# Substitutions in an antibody Fv modelled against a PinQ/PinR-type serine recombinase

## The starting design

The starting design was an antibody Fv set against a PinQ/PinR-type serine recombinase from Enterobacteriaceae, in a sequence that may represent one domain of the protein. Nothing was measured in the laboratory: every structure and every outcome came from computational prediction. Residues are numbered sequentially along each chain, without an antibody numbering scheme.

Target sequence: MSRVFAYCRVSTLEQTTENQRREIEAAGFAIRSQRLIEEHISGSVAASERPGFIRLLDRMENGDVLIVTKLDRLGRALLQIVGGDKLIIPFC

Starting design: VH: QVQLQQSGAEVMKPGASVKISCKGTGYNFTGYFMEWVKQRPGHGLERIGEISPQFNDINYNEKFRGKATFTADKSSKTAYMQLSSLTSEDSAVYYCARFKQTLNAMDYWGQGTSVTVSS VL: DVLMTQTPLSLPVSLGDQASISCRSSQSLLDKYGKNQLEWYLQKPGQSPKLLIYKASNRYSGVPDRFSGSGSGTDFTLKISRVEAEDLGVYYCFQNYEFPLTFGGGTKLEIK

Predicted structure:
């Protein structure tokens, strides 16, 4: 069984992630709002340096899945924890 | 055109298990949680839990952990709930419902499946 | 667990009356985005429940505008401005904020 989380970066000038949530639904992924992590931070900050992203990854367990709409050089991606490692799978 | 079609009524003996199906058509089956809801006469509605078919992301209300087991088959677009160790307390109508995350609500419901547990 | 208390349990009305149903939660349902995660469902006799209102005040597609939801935090109200025969049944509020997600006990709208 896998828990599914989502991470949405919102610029400090934006107010909502509604379009990103619609894109995740359209891509065929169901997420609960209680497992959606929204971080208001500049896109110039690399994902590996974003405090909210780091804390989310630290919470994830083996088999968990993370859907990301914009992940640095990967764009939209799926992350899964397998045996303590993070697998990154780009998706359209 | 979204349609949730549930399996038919079941009459069961105490201690048996029953498996209820809910087939979802007219939408992308894997893109939505399927909710399960219990209604006993005189007790209103109780949410049992949910499953997302894509990754088997399952959430149970703890009251039903060990009683209910969720599965899904993506190829047949069908969600299942199994109820184990049946007692008279399990006699109810059981609904499946689609959860639409952009509304954050259950927007389509199945027709219900009656389970009667009798000795 | 979040307790959802509906009042009244039964609401007798005459056709054409305004009806008002209350739902109270044991904690705030207002999320960090300013949305109240409360829904209203109607179960007509012999039917499955149907969504009426989501996020406290938004009418679902096809729901007549005589239905309106209001309230915030812990106190919510469903109003029907002019009750029609097809409005009869049991109304449930539902909190979608904190697991386990819970229904109110229901309010039966019936003819006086």
């Amino acid at each position: 069984m896998s828990r599914v989380f989502a991470y949405c970066r919102v610029s400090t000038l934006e107010q909502t992630t509604e379009n990103q949530r619609r894109e995740i639904e359209a891509a065929g992924f169901a997420i609960r709002s209680q497992r959606l992590i929204e971080e208001h931070i500049s896109g110039s900050v690399a994902a590996s340096e974003r405090p909210g992203f780091i804390r989310l990854l630290d919470r994830m367990e083996n088999g968990d899945v993370l859907i990301v709409t914009k992940l640095d050089r990967l764009g939209r991606a799926l992350l899964q924890i397998v045996g303590g490692d993070k697998l990154i799978i780009p998706f359209c | 055109q979204v349609q949730l079609q549930q399996s038919g009524a079941e009459v069961m003996k105490p201690g048996a298990s029953v498996k209820i199906s809910c087939k979802g058509t007219g939408y992308n089956f894997t893109g939505y949680f399927m909710e399960w809801v219990k209604q006993r006469p005189g007790h209103g509605l109780e949410r049992i839990g949910e499953i997302s078919p894509q990754f088997n992301d399952i959430n149970y209300n703890e009251k039903f952990r060990g009683k209910a087991t969720f599965t899904a088959d993506k190829s047949s677009k069908t969600a299942y709930m199994q109820l184990s160790s049946l007692t008279s307390e399990d006699s109810a109508v059981y609904y499946c419902a689609r959860f639409k995350q952009t509304l954050n609500a259950m927007d389509y419901w199945g027709q219900g499946t009656s389970v009667t547990v009798s000795s | 667990d979040v307790l959802m208390t509906q009042t009244p349990l039964s609401l007798p009305v005459s056709l054409g009356d305004q009806a008002s149903i209350s739902c109270r939660s044991s904690q705030s349902l207002l999320d960090k985005y300013g949305k109240n995660q409360l829904e209203w469902y109607l179960q007509k006799p012999g039917q499955s429940p149907k969504l009426l209102i989501y996020k406290a005040s938004n009418r679902y597609s096809g729901v007549p505008d005589r239905f309106s939801g209001s309230g915030s935090g812990t106190d919510f109200t469903l109003k029907i401005s002019r009750v029609e025969a097809e409005d009869l049944g049991v109304y449930y509020c539902f909190q979608n904020y904190e697991f386990p997600l819970t229904f109110g006990g229901g309010t039966k709208l019936e003819i006086k």

The Fv sat across the end of a target helix and the loop that followed it. Heavy CDR-H3 met the helix, where heavy K100 formed a salt bridge with target E25, while heavy F33 lay against target A30, I31 and R32. Target R32 paired with heavy E35 and E50 and was hydrogen bonded to light N96, although the like charge of heavy R47 was also close.

CDR-H2 reached the target's N-terminus, and heavy F55 rested on a hydrophobic patch of target V4, F29, V65 and L78. The light chain also touched target Q34 and E38. Each mutant was compared with the reference, meaning the best design up to that point.

## The heavy-chain loops

Heavy D57Y was predicted to weaken binding to the target greatly. The aspartate, in CDR-H2, had lain against target S2, R3 and V4, with a hydrogen bond to the V4 backbone and a salt bridge to target R35. With tyrosine, the complex could not be modelled reliably, so no new contacts could be assigned. A bulky, neutral ring probably could not replace a compact carboxylate beside these basic residues. The starting design remained the reference.

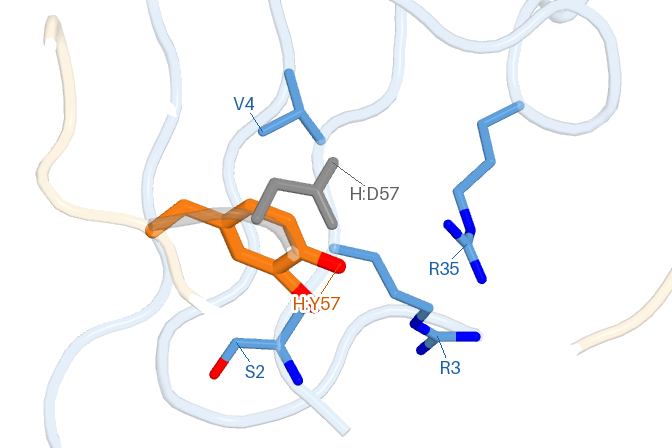
Heavy D57Y is shown with target S2, R3, V4 and R35, with the old side chain in gray, the new one in orange and target residues in blue. Throughout, dashed lines are the polar contacts of just the one model drawn; a bond that most other predictions lack is treated as absent in the text.

Heavy N56D+Q101W likely favored complex formation, and by a large margin. In CDR-H3, heavy Q101 had contacted target E25 and A30 and hydrogen bonded to the backbone of F29 and I31. The tryptophan kept the bond to F29, lost the one to I31, and spread over target R21, I24, E25, A30 and I31. In CDR-H2, heavy N56 had only grazed target M1 and S2, whereas the aspartate settled against M1.

Hydrogen bonds also appeared from heavy N28 and T30 to the backbone of target A26 and G28, respectively, and from heavy Y32 to target E25. Heavy D57 no longer rested on target R3 and V4. Burial of the broad indole ring between helix and loop was a plausible source of the gain, but neither substitution was tested alone, so the credit could not be divided. Both were carried forward in the new reference.

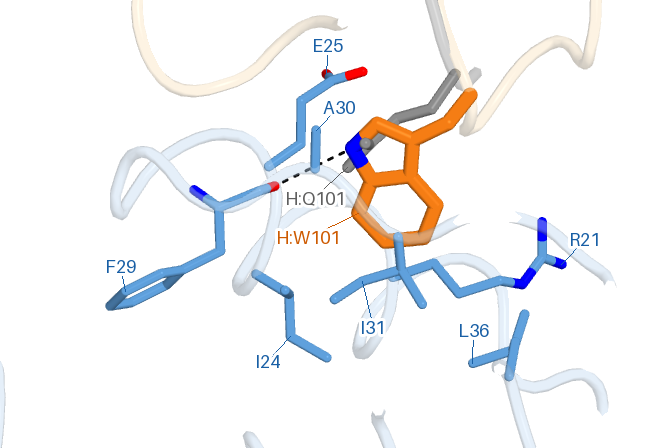
Heavy Q101W is shown with target R21, I24, E25, F29, A30, I31 and L36.

With heavy G31H engineered into this binder, the target was expected to find it a much looser partner. The glycine, in CDR-H1, had been in faint contact with target E25, G28, F29 and A30, and the histidine mutant gave no dependable placement on the target. Glycine probably allowed the loop to approach closely where an imidazole had no room, although it may also have supported a particular backbone shape. It was retained.

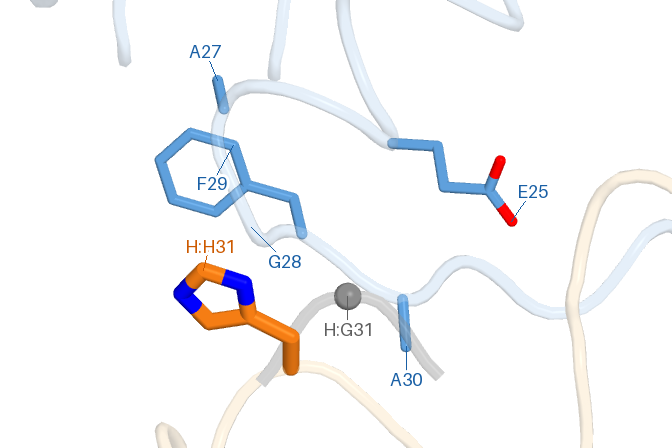
Heavy G31H is shown with target E25, A27, G28, F29 and A30.

Carrying heavy Q54L+N104H, the Fv was probably a far weaker binder than the reference. In CDR-H2, the leucine lay against target F29 just as the glutamine had. In CDR-H3, heavy N104 had brushed target R32 and S33, and the histidine brushed only S33. These small differences did not explain so large a loss, and it could not be assigned to either substitution. Neither was kept.

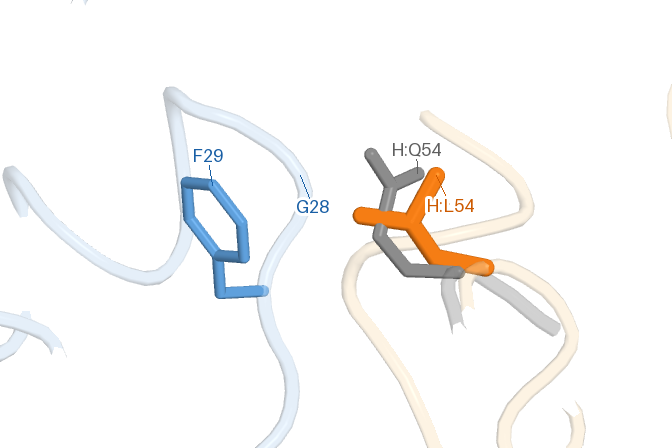
Heavy Q54L is shown with target G28 and F29.

Heavy F33S sharply weakened predicted binding. The phenylalanine, in CDR-H1, had covered target A30, I31 and R32 in the middle of the interface, and with serine the predicted arrangement of the complex became uncertain. An aromatic ring offers a flat surface to both a peptide backbone and the long side chain of arginine. The small, polar serine presumably left that stretch unsupported, and the mutant was set aside.

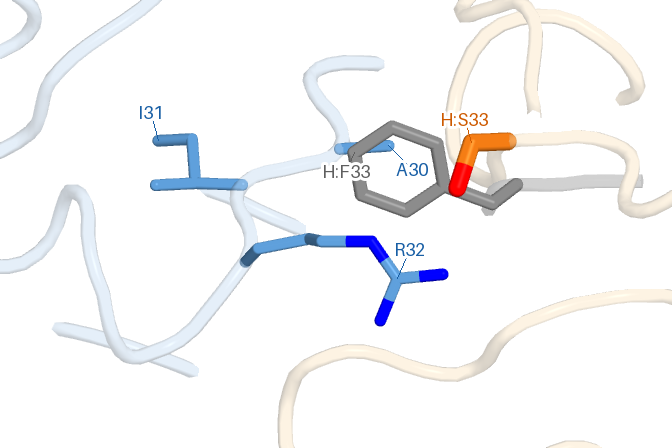
Heavy F33S is shown with target A30, I31 and R32.

Heavy N28S likely disfavored complex formation to a large degree. The CDR-H1 asparagine had hydrogen bonded to the backbone of target A26, near the end of the helix, whereas the serine made only slight contact with target G28. Light K55 also came close to target R21, bringing positive charges together. The shorter serine may have been unable to reach the backbone, and the repulsion may have added to the cost. The reference was unchanged.

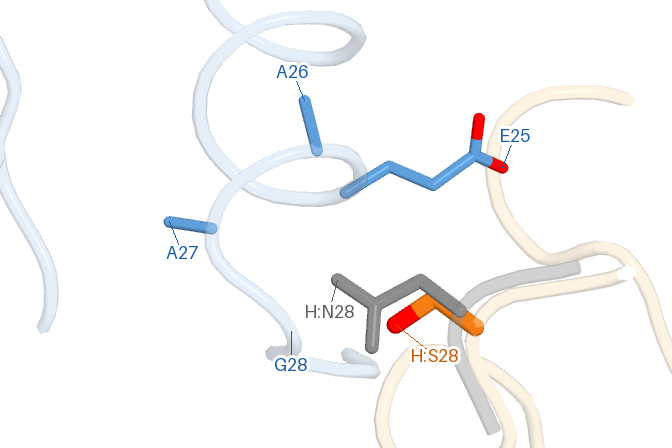
Heavy N28S is shown with target E25, A26, A27 and G28.

## Around the target loop from A30 to Q34

With light F99S in the binder, the target was predicted to find it a far looser partner. This CDR-L3 phenylalanine had rested against target R32 and Q34, and the serine mutant could not be positioned with confidence. The result resembled that of heavy F33S and suggested that R32 needed aromatic walls from both chains as well as its acidic partners. Light F99 stayed in place.

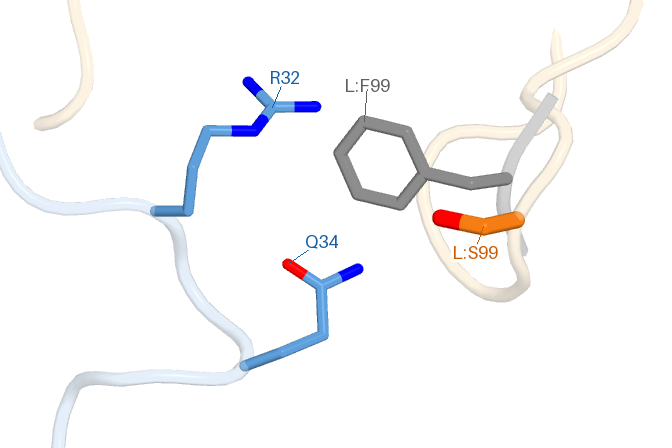
Light F99S is shown with target R32 and Q34.

Carrying heavy S52A, the Fv was probably a stronger binder than the reference. Both serine and alanine at this CDR-H2 position made only marginal contact with target A30, so the contacts did not account for the gain. Removing a hydroxyl beside a nonpolar methyl group may have lowered the cost of excluding water, or it may have subtly altered the loop. The substitution joined heavy N56D+Q101W in the new reference.

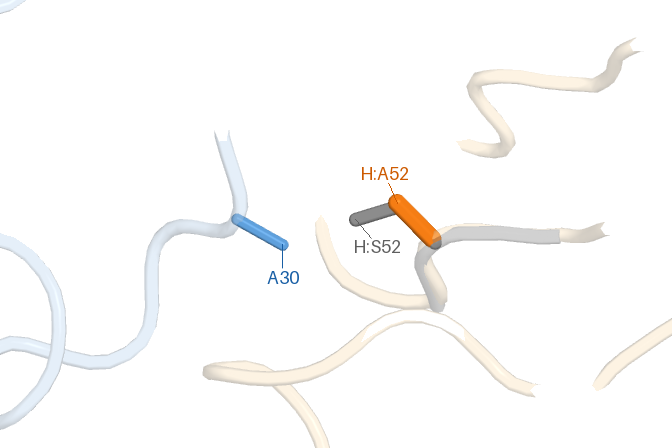
Heavy S52A is shown with target A30.

Light N96E left predicted binding essentially unchanged. The CDR-L3 asparagine had hydrogen bonded to target R32, while the glutamate formed a salt bridge with it and added a hydrogen bond from its backbone to target Q34. Because R32 was already paired with heavy E35 and E50, a further carboxylate may have gained no more than it cost to desolvate. The substitution was not adopted.

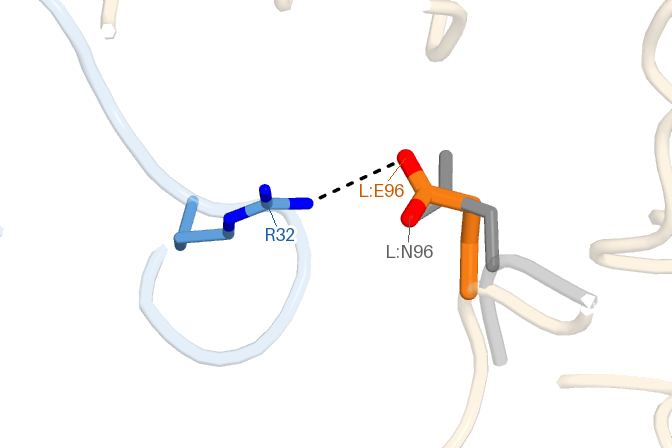
Light N96E is shown with target R32.

Heavy F33I likely disfavored complex formation strongly. The isoleucine still touched target A30 and R32 but lost the contact with I31, and heavy D56 came away from target M1. Since both serine and isoleucine fared poorly here, hydrophobicity alone appeared insufficient. The position probably depended on the reach and flat shape of the ring, and phenylalanine was again retained.

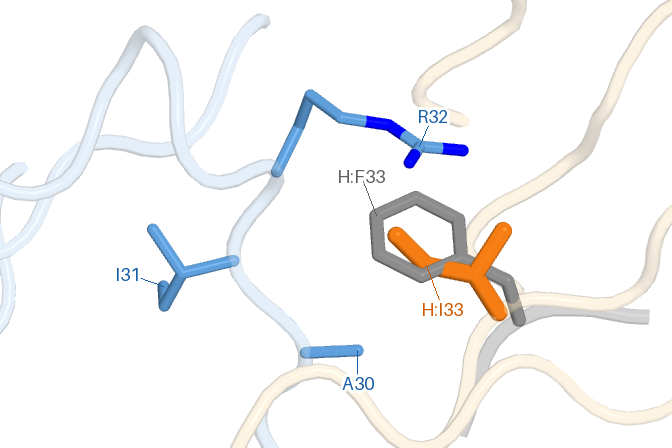
Heavy F33I is shown with target A30, I31 and R32.

With light K35N+N96E engineered in, the target was expected to find the binder about as tight a partner as before. Light position 35, in CDR-L1, had no lasting contact with the target as either lysine or asparagine. The glutamate again exchanged the hydrogen bond to target R32 for a salt bridge and made the backbone bond to target Q34. The outcome matched that of light N96E alone, and the pair was not kept.

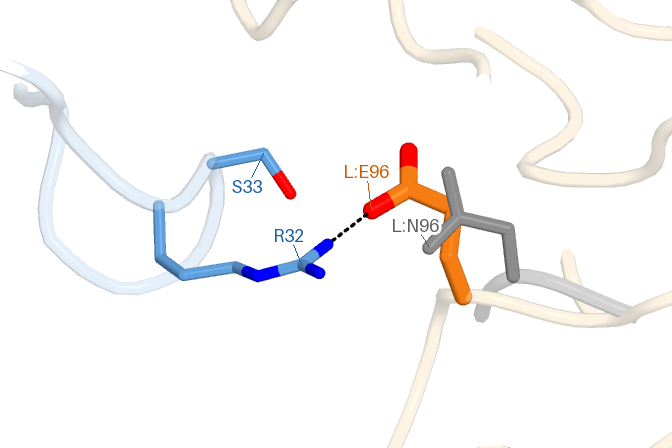
Light N96E is shown with target R32 and S33.

## Light CDR-L1 and heavy CDR-H2

Carrying light Y33N, the Fv was probably no different a binder from the reference. The CDR-L1 tyrosine had lain against target E38, which the smaller asparagine hardly reached. Unlike the rings around target R32, this one sat at the edge of the interface and apparently contributed little. The reference kept its tyrosine.

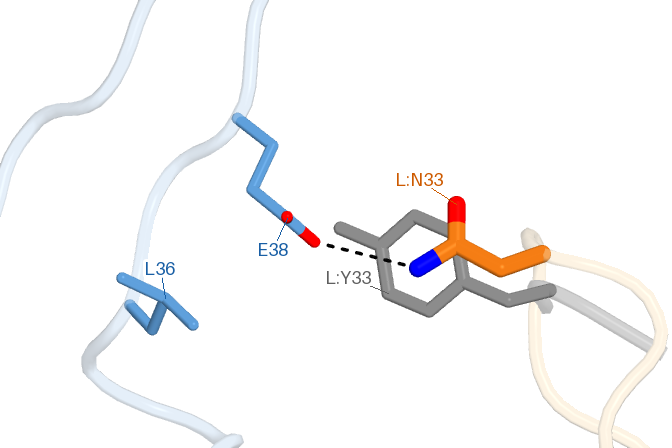
Light Y33N is shown with target L36 and E38.

Light K35N on its own left predicted binding about the same. Neither side chain engaged the target consistently, so the positive charge that was removed had no evident partner there. This agreed with the result for light K35N+N96E, and the substitution was not carried forward.

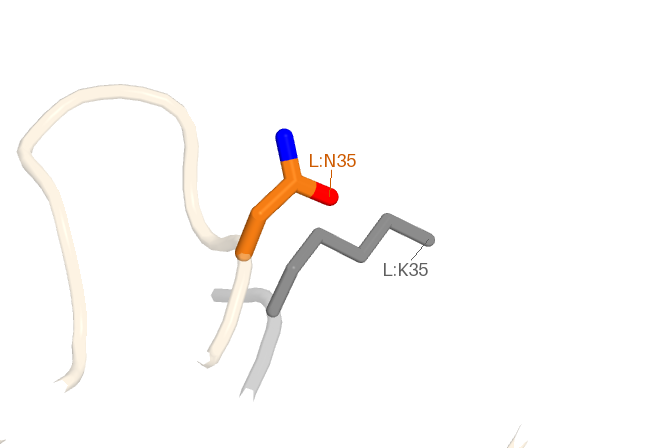
Light K35N is shown, with no target residue near enough to be drawn.

Light L30V likely left complex formation unaffected. This CDR-L1 position made no persistent target contact before or after the substitution. The shorter valine preserved its nonpolar character and presumably did little to the rest of the loop. The reference stood.

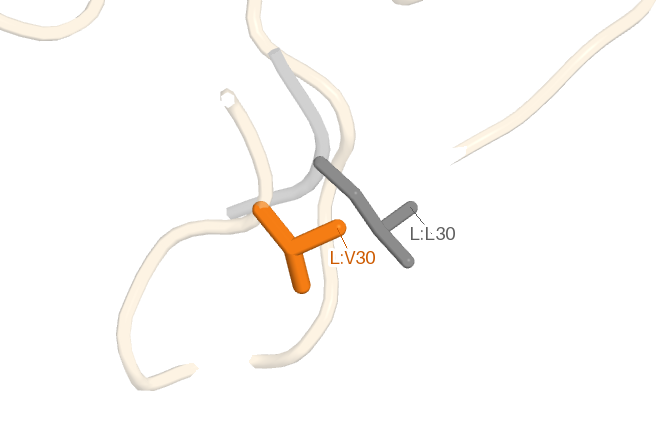
Light L30V is shown, with no target residue within drawing range.

With heavy P53A+light L30V in the binder, the target was predicted to find it a largely unchanged partner. Neither position held a stable contact with the target in either form. Proline restricts the backbone, but CDR-H2 seemed to tolerate its replacement, at least alongside the light-chain valine. Neither substitution was adopted.

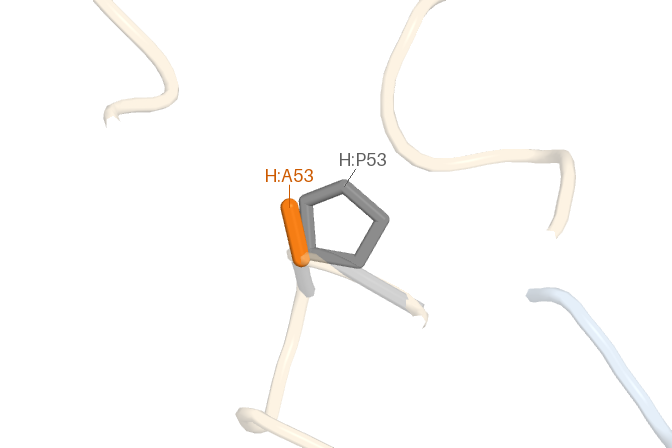
Heavy P53A is shown, with no target residue close enough to appear.

## What the target wants from a binder

The best design carried heavy S52A+N56D+Q101W and the original light chain. It was predicted to bind far better than the starting design, and its interface was modelled with confidence.

Final design: VH: QVQLQQSGAEVMKPGASVKISCKGTGYNFTGYFMEWVKQRPGHGLERIGEIAPQFDDINYNEKFRGKATFTADKSSKTAYMQLSSLTSEDSAVYYCARFKWTLNAMDYWGQGTSVTVSS VL: DVLMTQTPLSLPVSLGDQASISCRSSQSLLDKYGKNQLEWYLQKPGQSPKLLIYKASNRYSGVPDRFSGSGSGTDFTLKISRVEAEDLGVYYCFQNYEFPLTFGGGTKLEIK

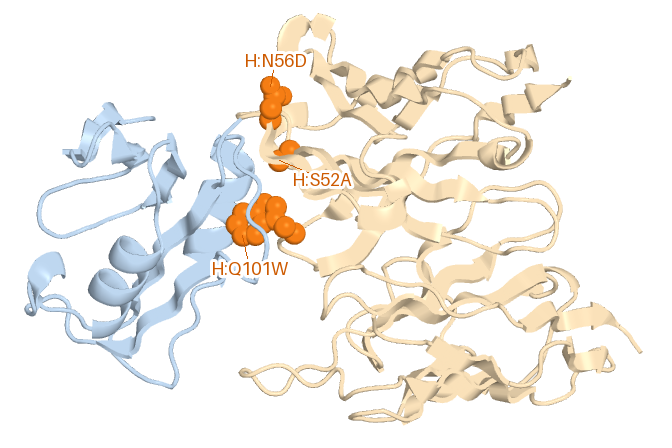
The whole final complex is shown with the target in pale blue, the binder in pale orange and the side chains that differ from the start as orange spheres.

The predictions favored aromatic rings at heavy 33 and light 99 around target R32, which also paired with heavy E35 and E50. They favored aspartate at heavy 57 opposite target R35, asparagine at heavy 28 to reach the backbone of target A26, glycine at heavy 31 and alanine at heavy 52. Tryptophan at heavy 101, spanning the helix and loop, was favored in combination with aspartate at heavy 56. Heavy F55 on the hydrophobic patch and heavy K100 at target E25 persisted but were never varied.

The predictions argued against replacing the rings at heavy 33 and light 99 with smaller side chains, adding bulk at heavy 31 or 57, shortening heavy 28, or introducing heavy Q54L+N104H. Extra negative charge beside target R32 brought no computed benefit, and neither did the substitutions tried in light CDR-L1.